# Nanobody design against an Acidobacteriota DUF493 protein

The target is a DUF493 domain-containing protein from Acidobacteriota.

Target sequence: MTTCPRPEQTFPQRVPFKIIGRGADMDPAAMAALIQTHLGPQPEADRAHGTAAKGAYTSYTFWVTLPHADAEAPLRAALQGLPGVVMQL

Starting nanobody, numbered sequentially: QLQLQESGPGLVKPSETLSLTCTVSGGSVSTVGYVWGWIRQPPGKGLEWIGHIFPSGFTNYNPSLENRVTISVDTSKNQFSLKLSSVTAADTAVYYCARINVVYMKTTHRGQGTLVTVSS

Modelled complex:
Amino acid sequence: MTTCPRPEQTFPQRVPFKIIGRGADMDPAAMAALIQTHLGPQPEADRAHGTAAKGAYTSYTFWVTLPHADAEAPLRAALQGLPGVVMQL
Amino acid sequence: QLQLQESGPGLVKPSETLSLTCTVSGGSVSTVGYVWGWIRQPPGKGLEWIGHIFPSGFTNYNPSLENRVTISVDTSKNQFSLKLSSVTAADTAVYYCARINVVYMKTTHRGQGTLVTVSS
Repeated sequence: MTTCPRPEQTFPQRVPFKIIGRGADMDPAAMAALIQTHLGPQPEADRAHGTAAKGAYTSYTFWVTLPHADAEAPLRAALQGLPGVVMQL
Repeated sequence: QLQLQESGPGLVKPSETLSLTCTVSGGSVSTVGYVWGWIRQPPGKGLEWIGHIFPSGFTNYNPSLENRVTISVDTSKNQFSLKLSSVTAADTAVYYCARINVVYMKTTHRGQGTLVTVSS
């Protein structure tokens, strides 16, 4: 497409969501459920999540396929409201 | 190459709003996989993360500052900005803008920093 100036402006696009907080209070199943509620089923390869600890924090990484730019902010707002979530990347 | 440059007043009176702009060149604020952040270092103290903004406009703020902080992005100017309201002397610091890689959770680029002094 000759009018696509940069890759970050094309959709659908696969975007990493990193959800960070105190691990004892977070539930990655609830995160996956919100993603599915907002966006529908994700590709099979992306249904699992990454997990890492850094100091007092735990992070969960979901690769999320966004259908359009407007889909991201509502989903991130919902994820921010989940128990234990402090920050997202 | 990607460069970030802070701009704004270096002196702000107590109770007023600190306002800074970060101009991004050699890349786009809309690039997937990055967030755009503000960090500060008060004299003699460590770095403090203020907050960051996604290309979509969603923001995350340091809870200790969140009632006073606004970060915004202007994609047409390839800039993002910081406003910190109701400042006191405790807000005196060197302020940096930064690009943060989401996957690695690391700052890839940071501006040179700008000192903002809060003083009568």

All structures and outcomes here are computed predictions, with nothing measured in the lab.

## CDR2, CDR1 and the target's C-terminal strand

Trial 1 makes H52Q/N60Y in the binder's CDR2. H52 rests against target M87 and L89, while N60 touches target M87 and hydrogen-bonds to target Q80. Both also hydrogen-bond to the backbone of target Q88. The predicted binding verdict is unfavorable, so the starting design remains the parent, the best design so far. The variant has no reliable pose. Disturbed bonding to the target's strand is a plausible cause, but neither mutation can be singled out.

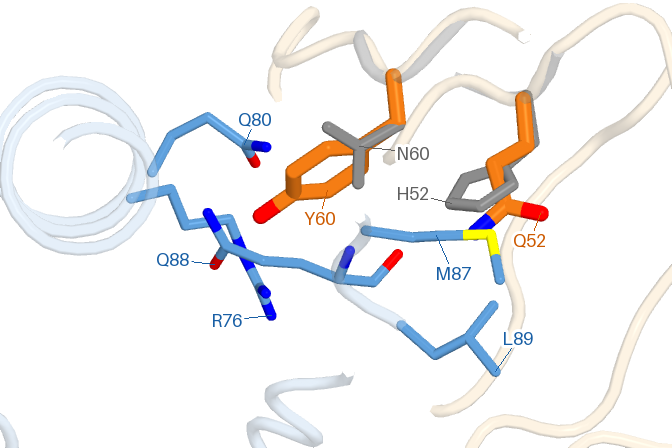
H52Q/N60Y laid onto the parent's pose near target R76, Q80, M87, Q88 and L89, with old side chains gray, new ones orange and target residues blue. In every panel, a dashed line is a polar contact in that particular model; only those that persist from model to model count as bonds in the text.

Trial 2 makes S30R/H52Y, changing a CDR1 serine with no steady target contact along with the same histidine. Introduced into the parent, the pair produces a predicted loss in binding and is dropped. The model cannot place this variant with confidence. Both trials remove H52, which suggests that its compact, hydrogen-bonding ring suits the strand, although neither tests it alone.

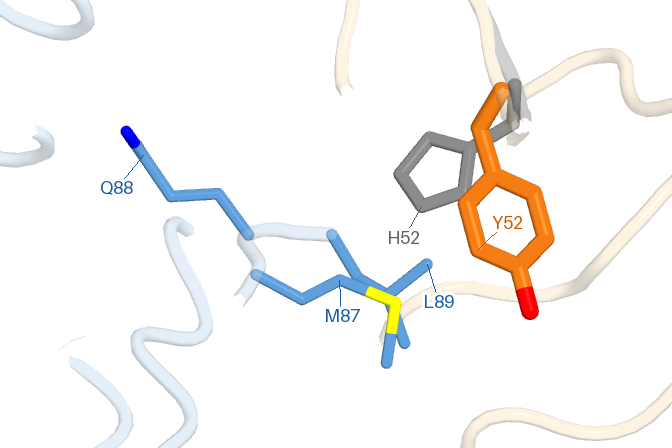
H52Y laid onto the parent's pose beside target M87, Q88 and L89.

Trial 3 makes P55Y at a CDR2 proline that has no lasting contact with the target. The variant's predicted affinity is about the same as the parent's, and it is not kept. Y55 lies against Q9 in the target's N-terminal loop and hydrogen-bonds to it. The new contact may only offset the loss of proline's rigidity.

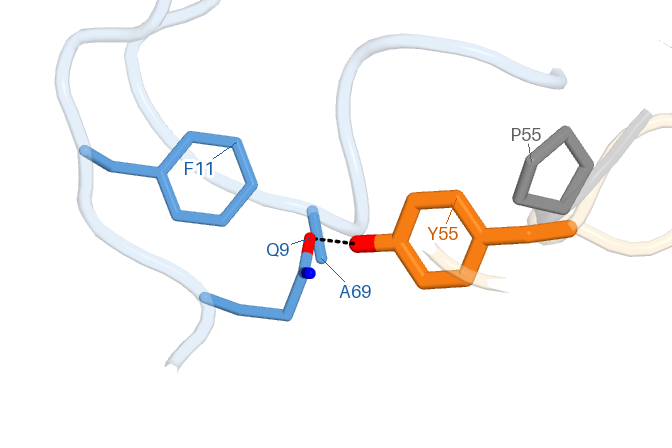
P55Y with target Q9, F11 and A69.

Trial 4 makes V29I in CDR1, where the valine has no steady target contact. The variant is predicted to bind better and becomes the parent. I29 has no steady contact either, so its contacts do not explain the gain. The larger side chain may adjust how CDR1 sits against the rest of the nanobody.

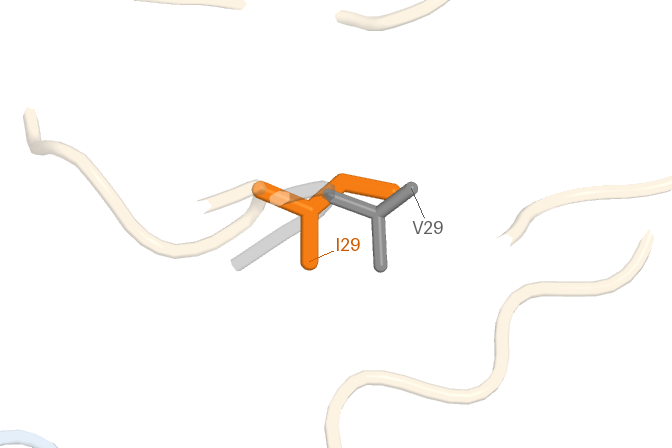
V29I, with no target residue close enough to draw.

Trial 5 repeats P55Y, replacing the non-contacting proline with I29 now present. Modelled in complex with the target, this variant is a weaker binder, and P55 stays. Y55 still meets target Q9 but makes no hydrogen bond, perhaps leaving too little to repay the loss of proline. A mutation that is neutral in one parent can be costly in another.

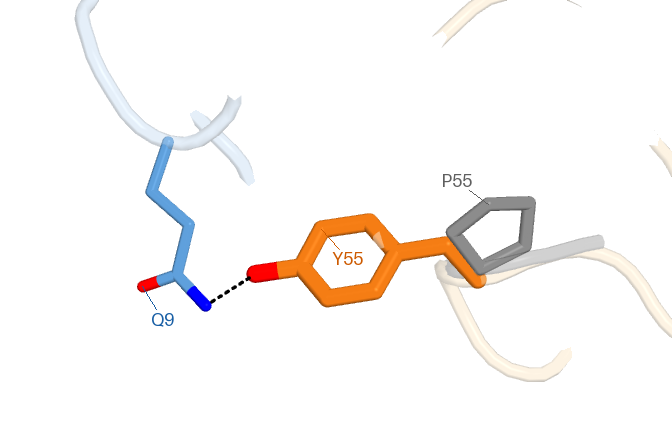
P55Y beside target Q9.

## The target's helix, N-terminal loop and sheet

Trial 6 makes F54Y/F58G in CDR2. F54 contacts target R76, Q88 and L89, and F58 lies along the target's helix at R76, A77 and Q80. The computed verdict on binding is strongly unfavorable, and the pair is discarded. No dependable pose emerges. Glycine removes the ring that covers the helix, a likely cost, though the added hydroxyl at position 54 may also contribute.

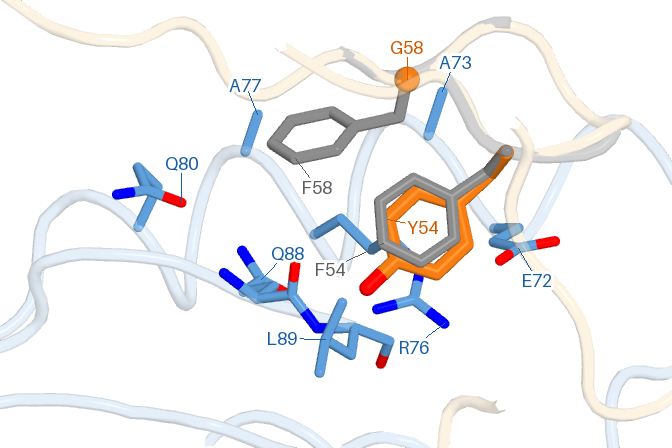
F54Y/F58G laid onto the parent's pose near target E72, R76, A77, Q80, Q88 and L89.

Trial 7 makes S28D at a CDR1 serine that only grazes target R6. The mutation produces no net change in predicted binding, so the parent stands. D28 makes no steady target contact. An acid near an arginine could form a salt bridge, but this position seems too peripheral to hold one.

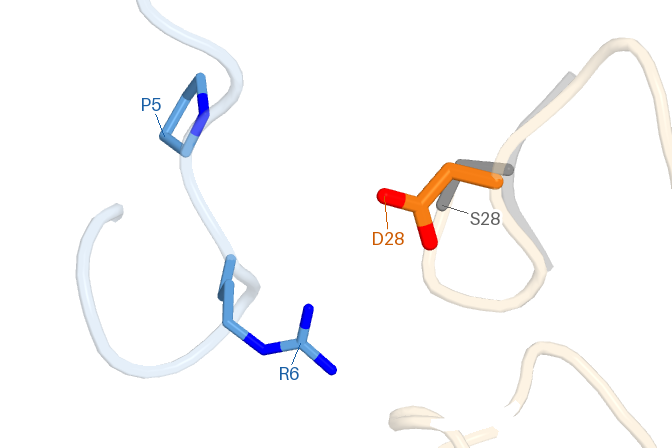
S28D near target P5 and R6.

Trial 8 makes G33W at a CDR1 glycine in faint contact with target P16. The variant's expected affinity is lower than the parent's, and G33 is retained. W33 lies against target V15, P16 and W63 and hydrogen-bonds to the backbone of target R14. However, binder V32 loses target V15, and binder V35 loses target L89. The bulky ring appears to gain its contacts by displacing more useful ones.

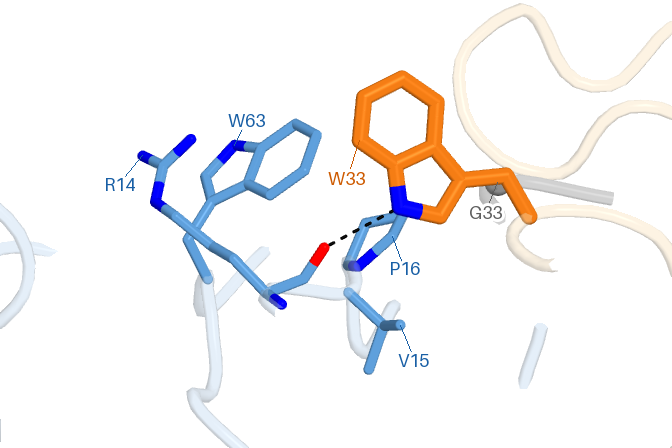
G33W with target R14, V15, P16 and W63.

Trial 9 makes M105K in CDR3, where the parent's methionine rests on target K18 and L89. The variant is predicted to bind far worse and is set aside. Its placement is uncertain, but lysine would bring a positive charge close to target K18 and offer a poorer hydrophobic partner to target L89.

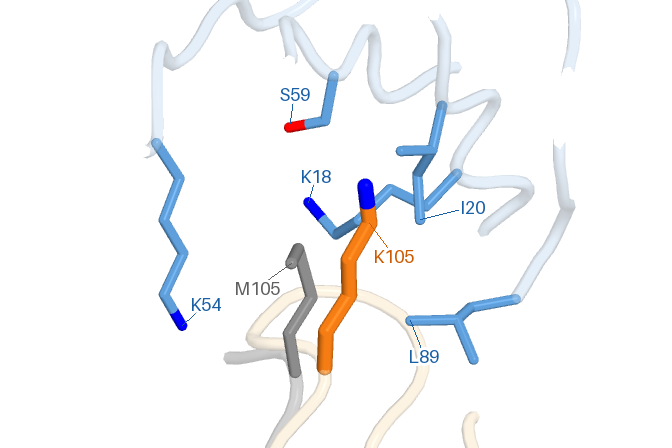
M105K laid onto the parent's pose among target K18, I20, K54, S59 and L89.

Trial 10 makes S30N/V35R in CDR1. In this parent, S30 touches target Q9, and V35 touches target L89. As modelled, the variant is a much weaker binder, and neither mutation is kept. There is no trustworthy pose to inspect. A long, charged arginine probably fits badly where valine meets leucine, although S30N may share the cost.

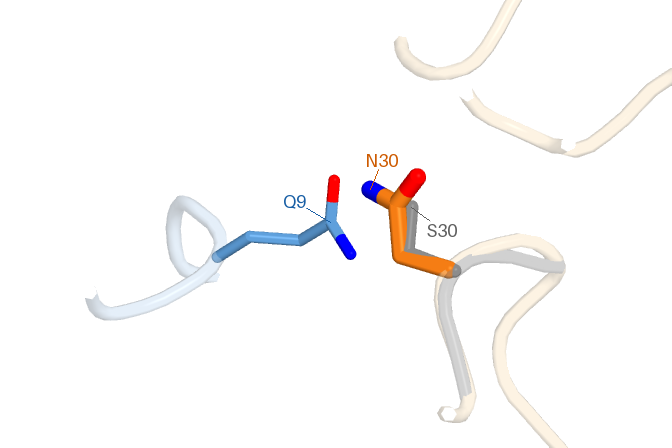
S30N laid onto the parent's pose beside target Q9.

Trial 11 makes F58I/V103G. F58 covers target R76, A77 and Q80. In CDR3, V103 sits against target P16 and W63, and its backbone hydrogen-bonds to target K18. The binding prediction is strongly unfavorable, leaving the parent unchanged. The model finds no convincing arrangement. Hydrophobic surface is removed from separate patches, and glycine may also loosen CDR3, so either mutation could be responsible.

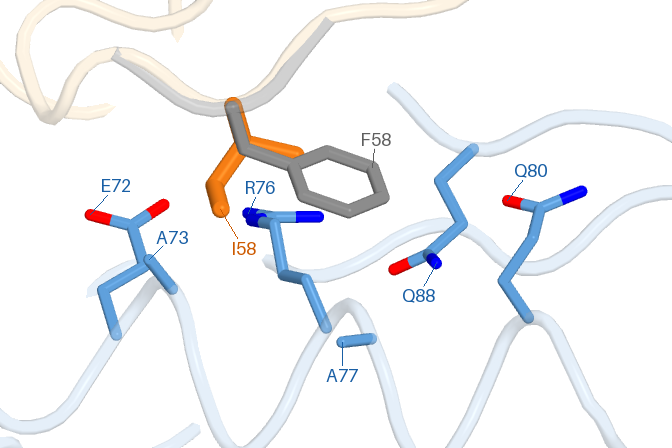
F58I laid onto the parent's pose near target E72, R76, A77, Q80 and Q88.

Trial 12 makes T31S/V35T in CDR1. T31 has no regular target contact, while V35 meets target L89. Together the mutations produce a large loss in predicted binding and are dropped. The pose is again unresolved. Threonine has nearly valine's shape but is polar, so this result and trial 10 suggest that position 35 needs a nonpolar side chain. Neither trial isolates it.

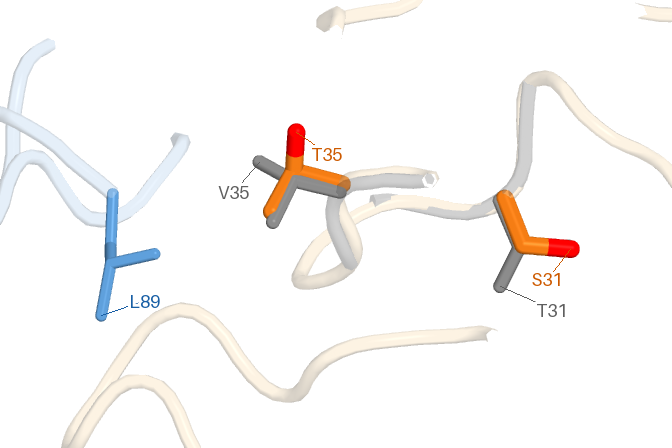
T31S/V35T laid onto the parent's pose, with target L89.

## Around target R76, L89 and Q9

Trial 13 makes V32G/F54L. V32 in CDR1 contacts target Q13 and V15, and F54 contacts target R76, Q88 and L89. The variant's computed affinity is higher, so it becomes the parent, carrying V29I as well. L54 keeps target R76 and L89, while G32 only brushes target Q9 and V15. Elsewhere, binder F58 loses target A77, and binder N60 loses its hydrogen bond to target Q80. These thinner contacts do not explain the gain. Smaller side chains may let the loops settle more comfortably, but the credit cannot be assigned to either mutation.

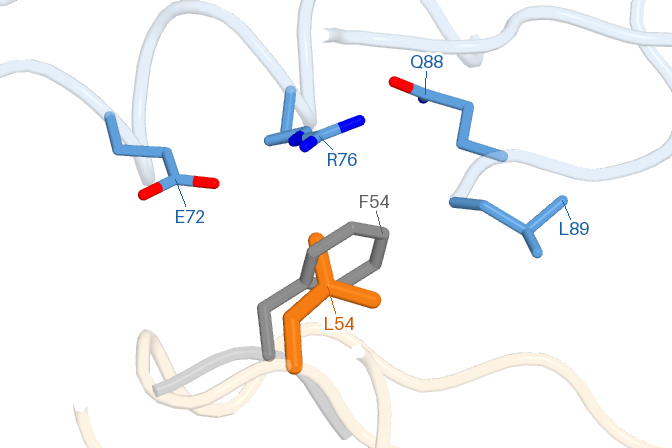
F54L with target E72, R76, Q88 and L89.

Trial 14 makes S30T. The serine now lies against target Q9 and hydrogen-bonds to it through its own backbone. The variant is predicted to bind about as well, and S30 stays. T30 loses the bond and scarcely reaches target Q9, which suggests that this contact contributes little.

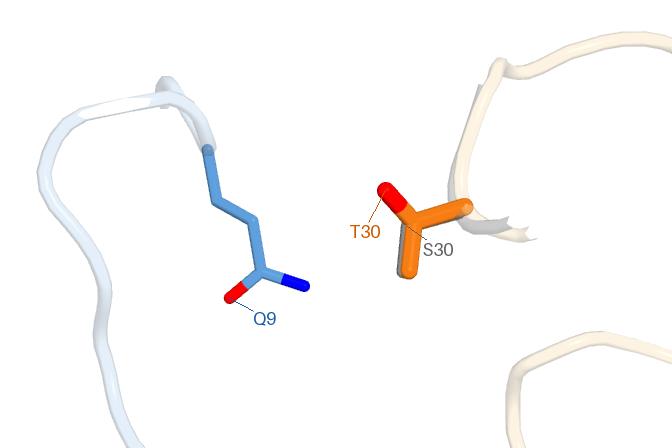
S30T beside target Q9.

Trial 15 makes I100M at a CDR3 residue in marginal contact with target L89. In the modelled complex the variant is a far weaker binder, and it is rejected. M100 touches target L89 just as lightly, so the contacts offer no explanation. The branched isoleucine may support the shape of CDR3 in a way that flexible methionine cannot.

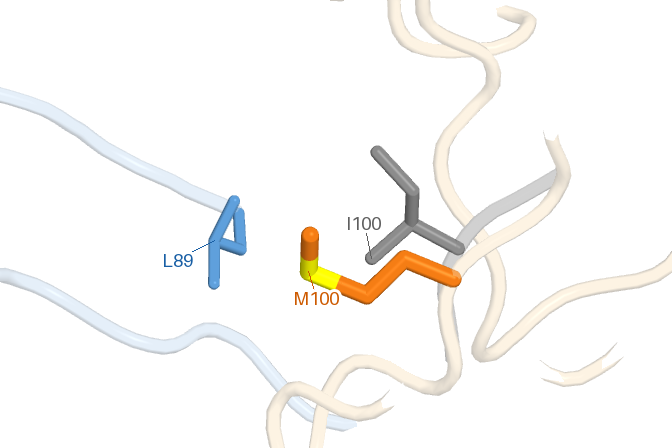
I100M near target L89.

Trial 16 makes L54V, shortening the leucine that touches target R76 and L89. The predicted effect on binding is favorable, and V54 is carried into the new parent. Valine keeps target R76 and gives up target L89. Because this mutation stands alone, the gain belongs to position 54. A compact side chain probably fits more easily between the target's helix and strand, which also agrees with trial 13.

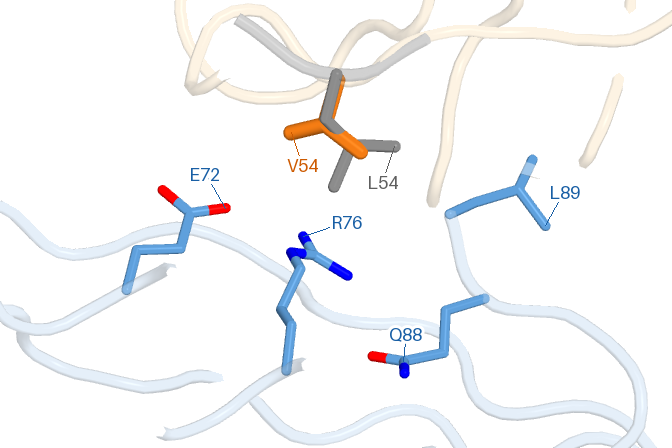
L54V with target E72, R76, Q88 and L89.

## Around target Q80 and Q88

Trial 17 makes G33M/F58E. G33 skims target P16, and F58 now rests against target R76, Q80 and Q88. The pair produces a large drop in expected binding and is not adopted. No reliable complex is predicted. Glutamate could in principle pair with target R76, but it lacks phenylalanine's broad nonpolar face. Methionine may also crowd position 33, as tryptophan seems to, so the cause remains ambiguous.

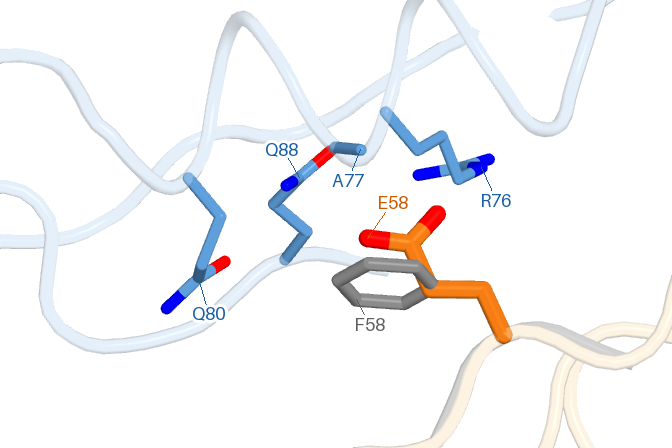
F58E laid onto the parent's pose near target R76, A77, Q80 and Q88.

Trial 18 makes N60L. The asparagine touches target M87 and hydrogen-bonds to the backbone of target Q88. The variant's predicted affinity is far lower than the parent's, and N60 remains. The model does not settle on a pose. Leucine is similar in size but its side chain cannot hydrogen-bond, which points to the amide's bond with the strand as the important feature. The result with N60Y in trial 1 fits that reading.

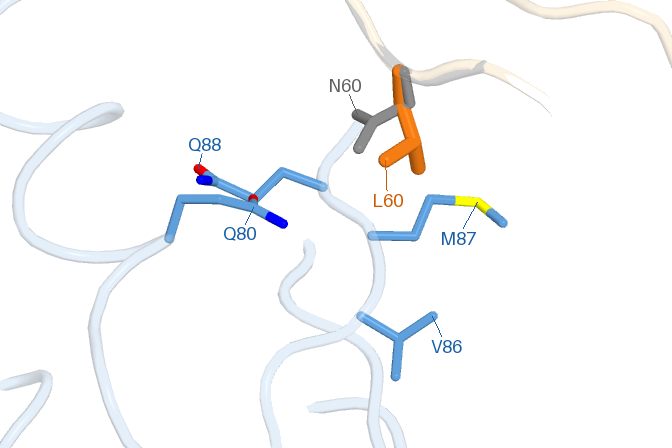
N60L laid onto the parent's pose near target Q80, V86, M87 and Q88.

## The whole interface

The best design overall is the variant from trial 16. It carries V29I/V32G/F54V and is predicted to bind far better than the starting nanobody.

Final sequence: QLQLQESGPGLVKPSETLSLTCTVSGGSISTGGYVWGWIRQPPGKGLEWIGHIVPSGFTNYNPSLENRVTISVDTSKNQFSLKLSSVTAADTAVYYCARINVVYMKTTHRGQGTLVTVSS

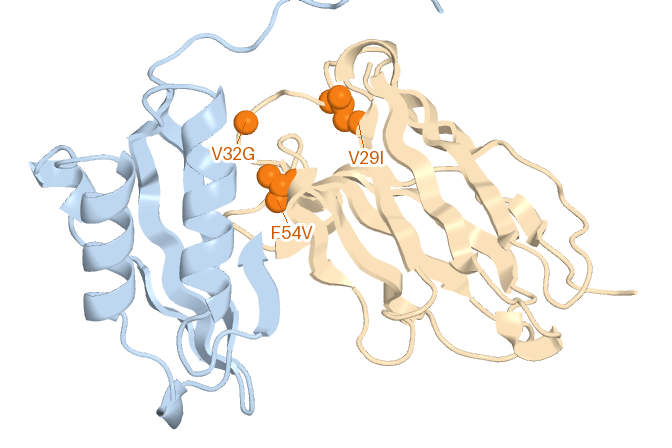
The final complex, with the target pale blue, the binder pale orange and the side chains that differ from the start shown as orange spheres.

The predictions favor a binder that holds the target's C-terminal strand with hydrogen bonds surrounded by nonpolar contacts. Binder H52 and N60 supply compact polar groups for the backbone of target Q88. Around them, binder W49 meets target M87, and binder V35, V102 and M105 gather around target L89. CDR3 extends this hydrophobic surface across the sheet, with V103 on target P16 and W63 and the uncharged M105 beside target K18 and I20.

At the target's helix, the predictions favor a small branched valine at binder position 54 together with an aromatic ring at 58, although F58 is only ever changed alongside another residue. Polar contacts complete the modelled interface, including binder S56 with target E72 and binder N78 with target R6, neither tested by mutation. Binder I29 and I100 are preferred despite little or no target contact, possibly because they shape the loops.

The changes to avoid, by these predictions, are a side chain at binder position 60 that cannot hydrogen-bond, a positive charge at 105, bulk at 33 and methionine at 100. Paired mutations also caution against polarity at 35 and against replacing H52, F58 or V103. Larger side chains that add contacts at 33 or 55 bring no predicted gain, while a smaller one at 54 does.